# Mutating a nanobody against 4a-hydroxytetrahydrobiopterin dehydratase

The target is 4a-hydroxytetrahydrobiopterin dehydratase from Actinomycetes.

Target sequence: MADELTPLTDPEIDERLKDLPGWSRAGDEITRTFSIRYHGGVALIVHVADIERLIGHHADIDLRRGSVRFGITTHDVGHKLTEADFDLARRIDGVAAAHGAV

Starting nanobody: EVQLQASGGGLVQPGGSLRLSCAASGIILSKSGLSWYRQAPGKQREVVATILTSGGTFYQDSVEGRFTISRDMAKNTVYLQMNSLKPEDTAVYFCNALGLLPGVEAYWGQGTQVTVSS

This is the structural model for those sequences.
């Protein structure tokens, strides 16, 4: 595996985003918003937070009535995108699907 | 290699009880959360109950108060006690540790059929 904390180039970022429908890039952050009822969103967030603690990488999370937004960047390398950001995005997608978030 | 083996399903009358077991290998339950899922014919797989690494538990609204998730750390096993079973609980039940391993989406057990009918 590539070094998860090495900043990715723009072509590498574009390549990874092709496999992550629903995620988009905003500068040096990737983000996705899921539609899910409020209490389902709480359960999703707690499940994701448990995973984040185990892998040591965290997203910014915004819970709203009807949605949850995740924003991911790697603070350790000056807020640049790394493989760790995309790895977490893939994990979030799997968990979100299991919780019925779209 | 992670392996999750669900067992304990069967045919039961409405109001009955079953206890499902999920034997895990390749993961350590104190370092990994685990969830029970179910899939009825023609429906998407849905989360039923989750036990976090902290021991905290969450339940789908339709089963709260009737189902209890628990774990036995010595046996590296997670359980789902299902009481007051209803026909709508009929499904194949799975256990999984979603989000645990880098680069993989899920390791699904074989599942165990639960059928609730008179």
């Amino acid at each position: 595996m590539a070094d998860e904390l090495t900043p990715l180039t723009d072509p590498e970022i574009d390549e990874r985003l092709k496999d992550l429908p629903g995620w988009s890039r905003a500068g040096d952050e990737i983000t996705r918003t899921f539609s899910i009822r409020y209490h389902g969103g709480v359960a999703l967030i707690v499940h994701v937070a448990d995973i984040e603690r185990l892998i040591g990488h965290h997203a910014d999370i915004d819970l709203r009535r009807g949605s949850v937004r995740f924003g991911i960047t790697t603070h350790d390398v000056g807020h640049k995108l790394t493989e760790a950001d995309f790895d977490l995005a893939r994990r979030i997608d799997g968990v979100a699907a299991a919780h019925g978030a779209v | 290699e992670v392996q999750l083996q669900a067992s304990g399903g069967g045919l039961v009358q409405p109001g009955g009880s079953l206890r499902l077991s999920c034997a895990a290998s390749g993961i350590i339950l104190s370092k990994s959360g685990l969830s029970w899922y179910r899939q009825a014919p023609g429906k998407q797989r849905e989360v039923v109950a989750t036990i976090l690494t902290s021991g905290g538990t969450f339940y789908q609204d339709s089963v709260e108060g009737r189902f209890t998730i628990s774990r036995d750390m010595a046996k590296n096993t997670v359980y789902l006690q299902m009481n007051s079973l209803k026909p709508e609980d009929t499904a194949v039940y799975f256990c999984n540790a979603l989000g645990l391993l880098p680069g993989v989406e899920a390791y699904w057990g074989q599942g165990t059929q639960v059928t609730v009918s008179s």

Every structure and binding effect described here is a computational prediction, not a measurement.

## CDR2 and CDR3 at the target's charged residues

Trial 1. In the presence of T53→R in CDR2, predicted binding is diminished relative to the starting design, the initial reference. Binder T53 hydrogen-bonds to target D50 and R53 and rests against target L54. The variant cannot be placed reliably, but a long, positive side chain plausibly fits poorly beside the target's own arginine.

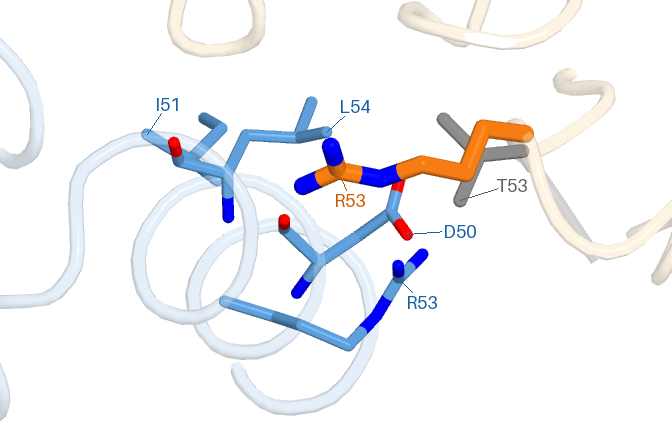
T53→R laid onto the reference pose, with the old side chain gray, the new one orange, and target D50, I51, R53 and L54 blue. Throughout, dashed lines are the polar contacts of just the one model drawn; some don't hold up in repeat predictions, and the text doesn't count them.

Trial 2. Within CDR3, G103→T does not appreciably alter predicted affinity. The glycine only grazes target D87 and R91, and threonine finds no lasting partner. Binder L98 loses its packing against target V95 at no evident cost. The reference keeps glycine.

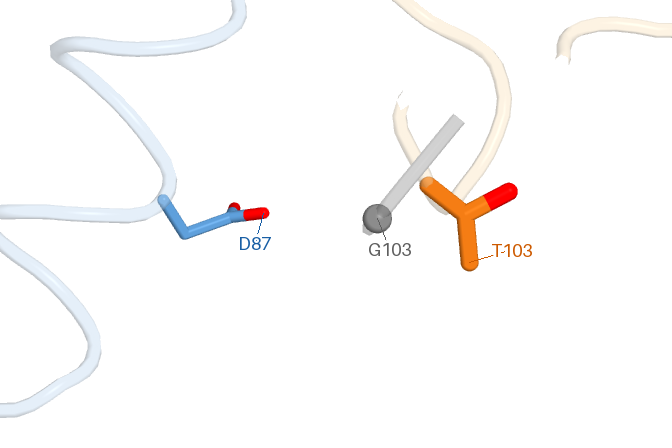
G103→T with target D87.

Trial 3. Once T53→S is introduced, the nanobody is expected to bind about as before. Serine keeps the hydrogen bonds to target D50 and R53 and adds a backbone bond to D50, but gives up the packing against target L54. Together with the arginine result, this suggests that a small hydroxyl side chain suits the position. Threonine stays.

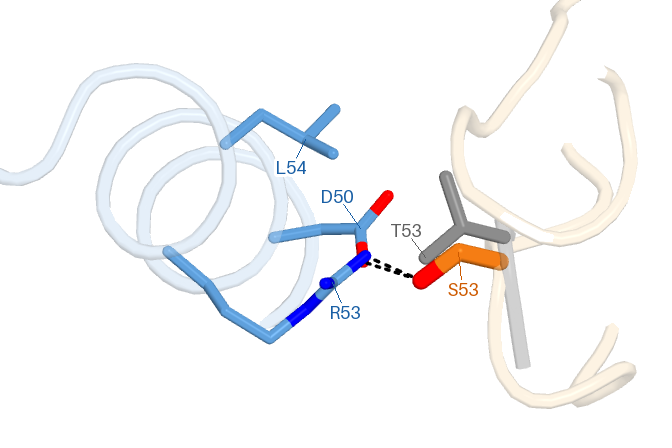
T53→S with target D50, R53 and L54.

Trial 4. When S54→D is applied in CDR2, modelled binding remains essentially unchanged. Serine only brushes target R53, whereas aspartate forms a salt bridge with it. Binder T53 meanwhile loses its hydrogen bond to that arginine, so gain and loss may cancel. The mutation is set aside.

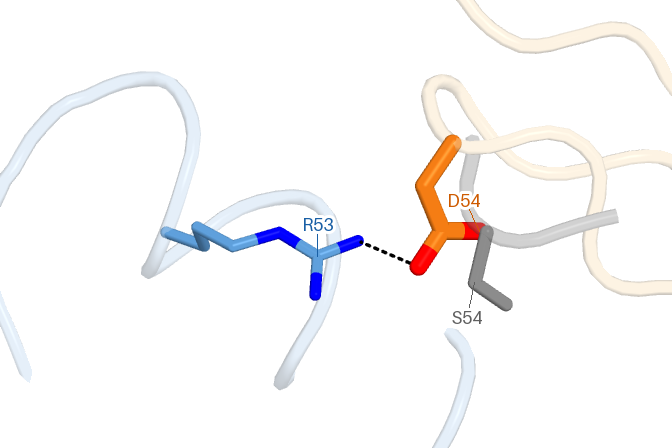
S54→D with target R53.

Trial 5. In the presence of S54→P, predicted binding is enhanced. Proline lies against target R53, although binder T53 again loses its hydrogen bond there. The ring may offer a surface for the arginine's long side chain while stiffening the loop, benefits that aspartate would not share. This variant becomes the reference.

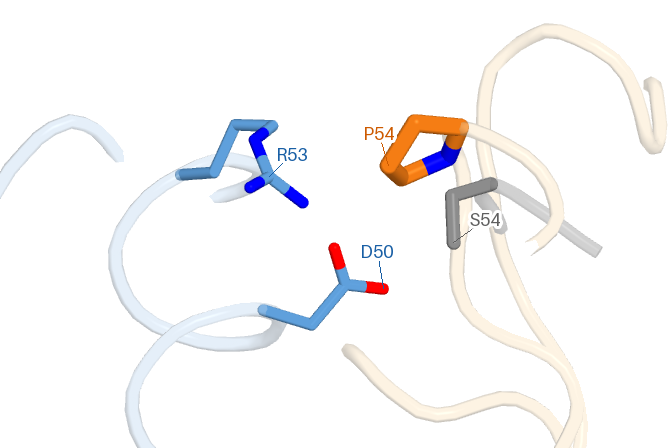
S54→P with target D50 and R53.

Trial 6. Within CDR3, L100→D sharply decreases predicted affinity. Leucine's backbone hydrogen-bonds to target R91, and the variant has no trustworthy pose. Aspartate could make the same backbone bond, so the likelier cause is the exchange of a hydrophobic side chain for a charge that is costly to bury. Leucine stays.

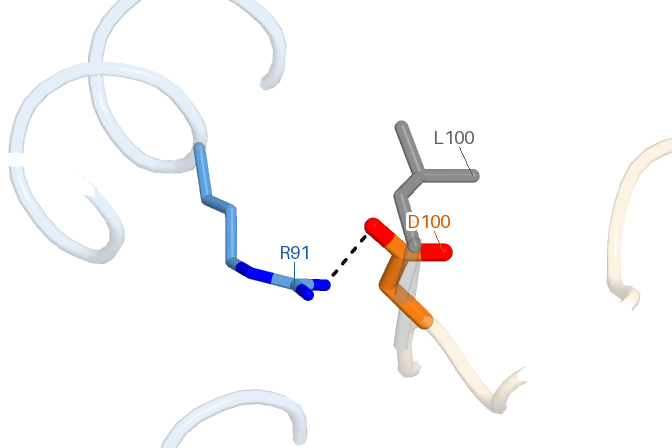
L100→D with target R91.

## The target's V42–L54 helix and the CDR3 flank

Trial 7. Once F58→I is made in CDR2, the nanobody is predicted to bind more tightly. Phenylalanine packs against target V46, while isoleucine reaches target V42 and A43 as well. A compact, branched side chain seems to fit these small hydrophobic residues better than a flat ring does. I58 joins P54 in the reference.

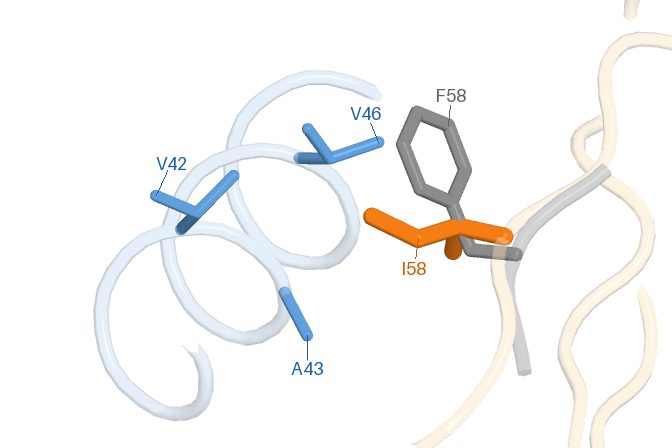
F58→I with target V42, A43 and V46.

Trial 8. When V104→Q is applied in CDR3, computed binding stays about level. Neither residue holds a steady contact with the target. Nearby, binder L98 shifts its packing from target V95 to H47 and D50, and binder L100 leaves target I51, with no apparent net benefit. The reference keeps valine.

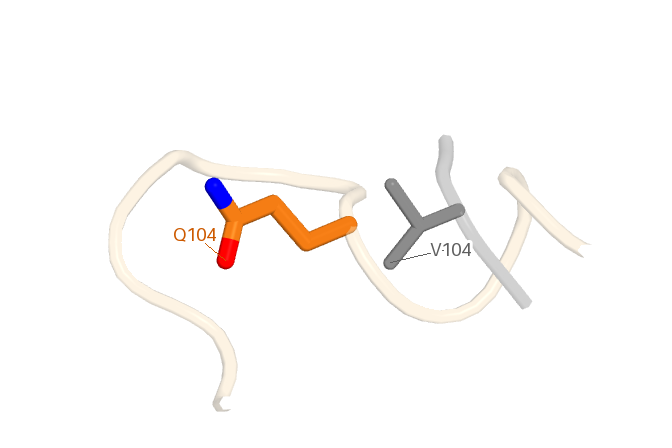
V104→Q, with no target residue near enough to draw.

Trial 9. In the presence of T50→N in CDR2, modelled binding is enhanced. Threonine scarcely reaches target H47, whereas asparagine hydrogen-bonds to it, and binder T53 gains packing against target L54. The amide extends farther than the hydroxyl and probably gives the histidine a better-placed polar partner. N50 is carried forward with P54 and I58.

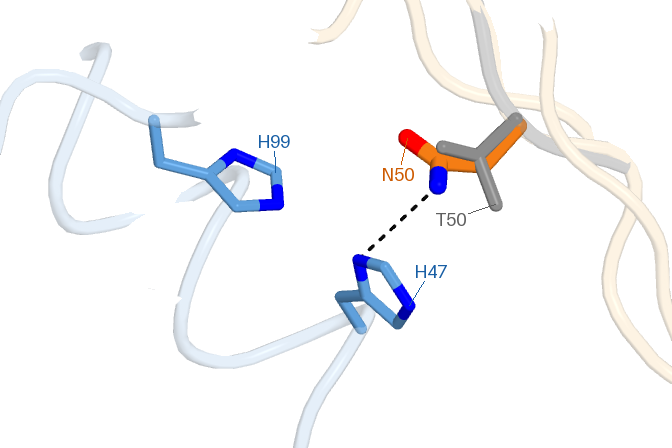
T50→N with target H47 and H99.

Trial 10. Within CDR2, L52→N greatly decreases predicted affinity. Leucine spans target V46 and D50, but asparagine retains only the D50 contact. The bond from binder N50 to target H47 also disappears, as does the packing of binder T53 against target L54. Leucine, which stays, likely acts as a hydrophobic anchor that positions its neighbours.

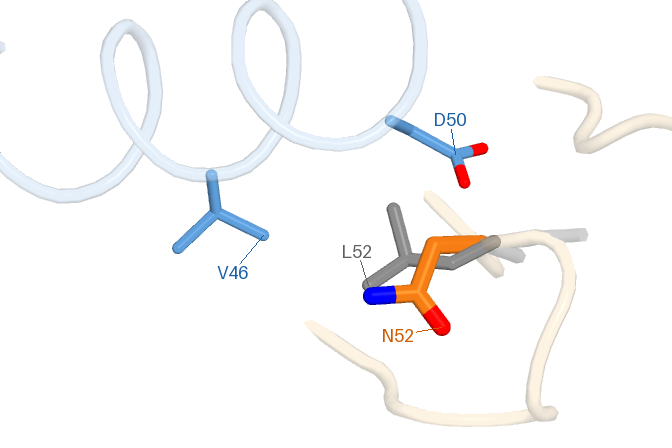
L52→N with target V46 and D50.

Trial 11. Once I58→W is introduced, the nanobody is expected to bind far more loosely. Tryptophan touches target A43 but loses V42 and V46. Binder N50 no longer bonds to target H47, and binder framework residue D61 loses its salt bridge with target R37. The bulky ring may prop the surfaces apart, consistent with isoleucine's earlier advantage over phenylalanine. Isoleucine stays.

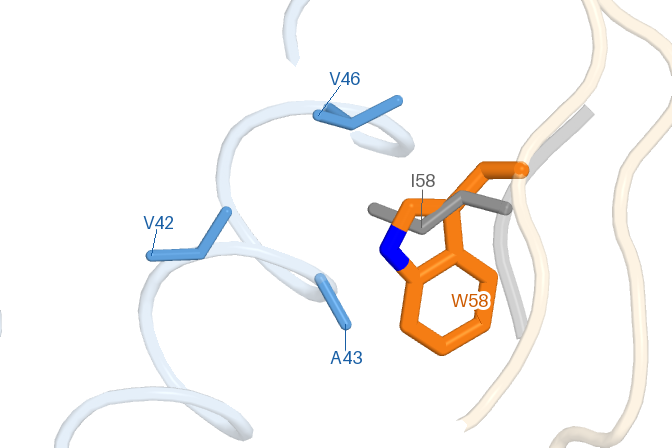
I58→W with target V42, A43 and V46.

Trial 12. When V104→Q is applied again, now to the reference carrying N50, predicted binding remains much the same. Neither side chain engages the target steadily, which suggests that the position lies outside the binding surface. Valine is kept.

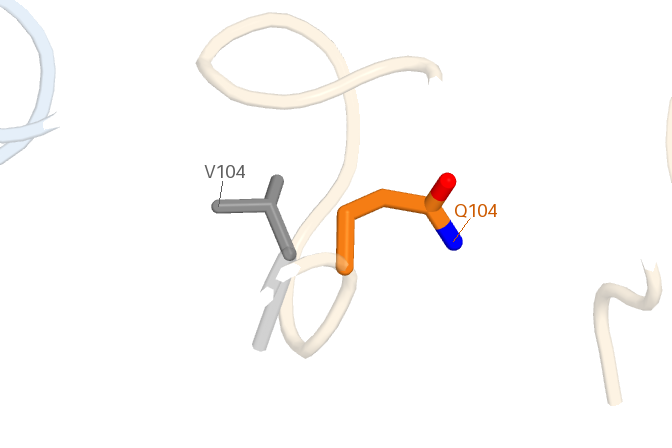
V104→Q in the N50-bearing binder, with no target residue near enough to draw.

## CDR1 and the CDR3 edge near target R91

Trial 13. In the presence of G33→M in CDR1, predicted binding is severely diminished. Glycine sits just within reach of target D50, and the methionine variant yields no reliable pose. There may simply be no room for a long side chain here, though no modelled contacts confirm this. Glycine stays.

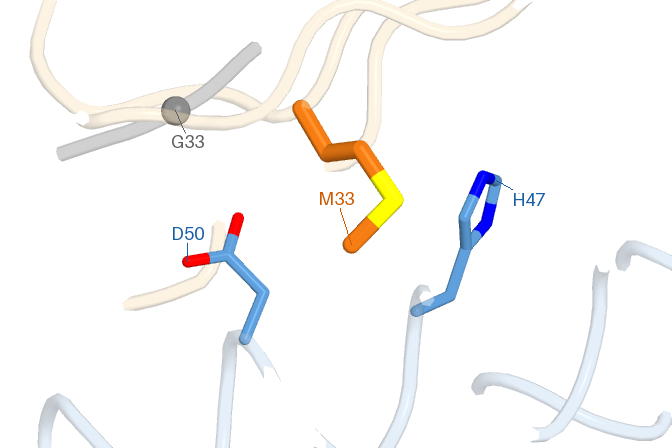
G33→M with target H47 and D50.

Trial 14. Within CDR3, L101→P greatly decreases computed affinity. Both residues only skim target R91, so their own contacts do not explain the drop. Elsewhere, binder L98 loses its backbone hydrogen bond to target H47 and its packing against target G94 and V95. It now leans on H47, and binder L100 gains a backbone bond to target R91. Proline's restricted backbone probably forces a less suitable loop shape, and it is not kept.

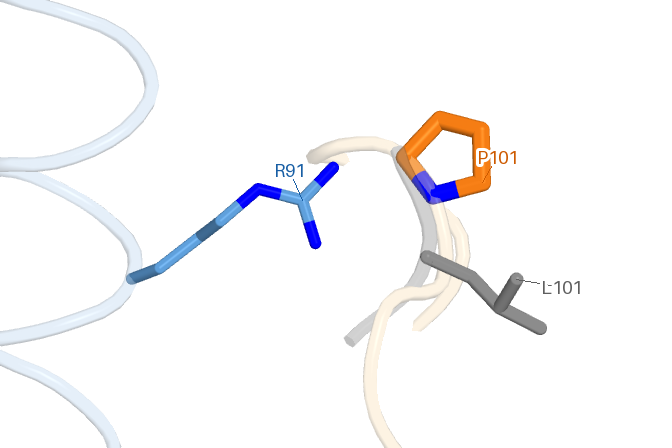
L101→P with target R91, the old binder laid onto the new pose.

Trial 15. Once L101→T is made, the nanobody is expected to bind as before. The faint contact with target R91 lapses without evident cost. This supports the idea that proline's penalty comes from its backbone constraint more than from the removal of leucine. The reference is unchanged.

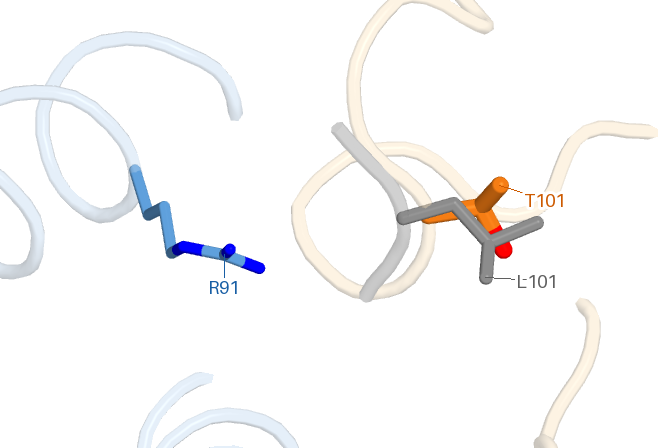
L101→T with target R91.

Trial 16. When S32→Y is applied in CDR1, binding is predicted to weaken greatly. Serine lightly touches target L54, while tyrosine finds no stable contact. Binder D61 loses its salt bridge with target R37, and binder L98 trades its backbone bond to target H47 and its contact with target G94 for packing against H47. Such scattered changes suggest that the large ring alters how the whole nanobody sits. Serine stays.

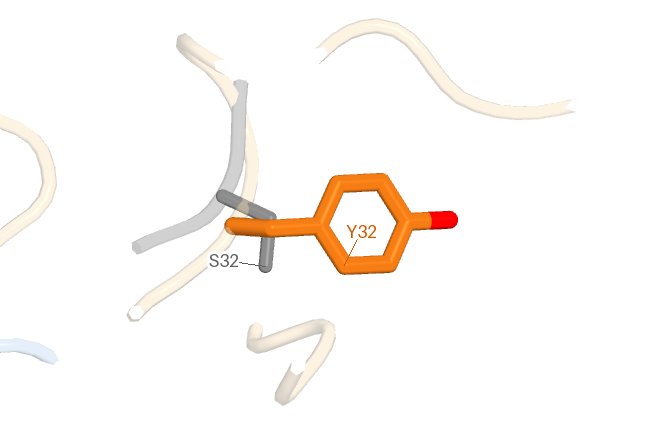
S32→Y, the old binder laid onto the new pose, with no target residue near enough to draw.

## The whole interface

The best design combines T50→N, S54→P and F58→I. It is predicted to bind far better than the starting nanobody, and its interface is modelled with moderate confidence.

Final nanobody: EVQLQASGGGLVQPGGSLRLSCAASGIILSKSGLSWYRQAPGKQREVVANILTPGGTIYQDSVEGRFTISRDMAKNTVYLQMNSLKPEDTAVYFCNALGLLPGVEAYWGQGTQVTVSS

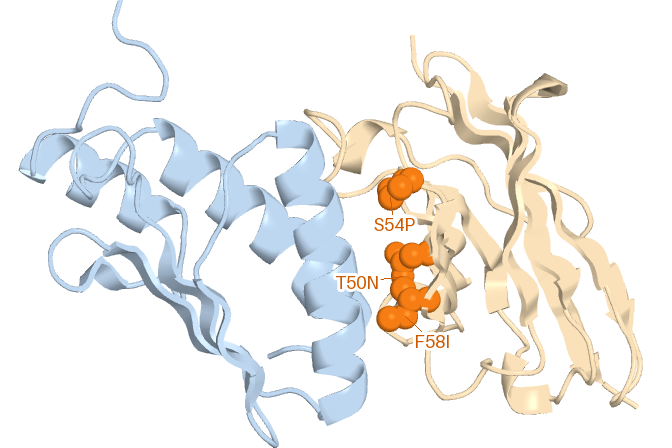
The final complex, with the target pale blue, the binder pale orange, and the mutated side chains N50, P54 and I58 as orange spheres.

The predictions favor a CDR2 closely matched to the target's V42–L54 helix. Aliphatic side chains suit binder positions 52 and 58, with leucine over target V46 and D50 and isoleucine over target V42, A43 and V46. Binder position 50 does better with an amide that reaches target H47, position 53 with a small hydroxyl residue for target D50, and position 54 with proline against target R53, where a salt bridge brings no clear gain.

In CDR3, binder L98 covers target G94 and V95, and binder L100 covers target D50, I51 and L54. The backbones of binder L98 and G99 bond to target H47 and R91, respectively. The framework also takes part, though no trial mutates it: binder Y37, Q44 and V47 meet target A97–H99, and binder D61 pairs with target R37.

The predictions tolerate threonine at binder positions 101 and 103 and glutamine at 104, without rewarding them. They argue against bulky replacements at binder positions 32, 33 and 58, arginine at 53, a polar or charged substitute for L52 or L100, and proline at 101.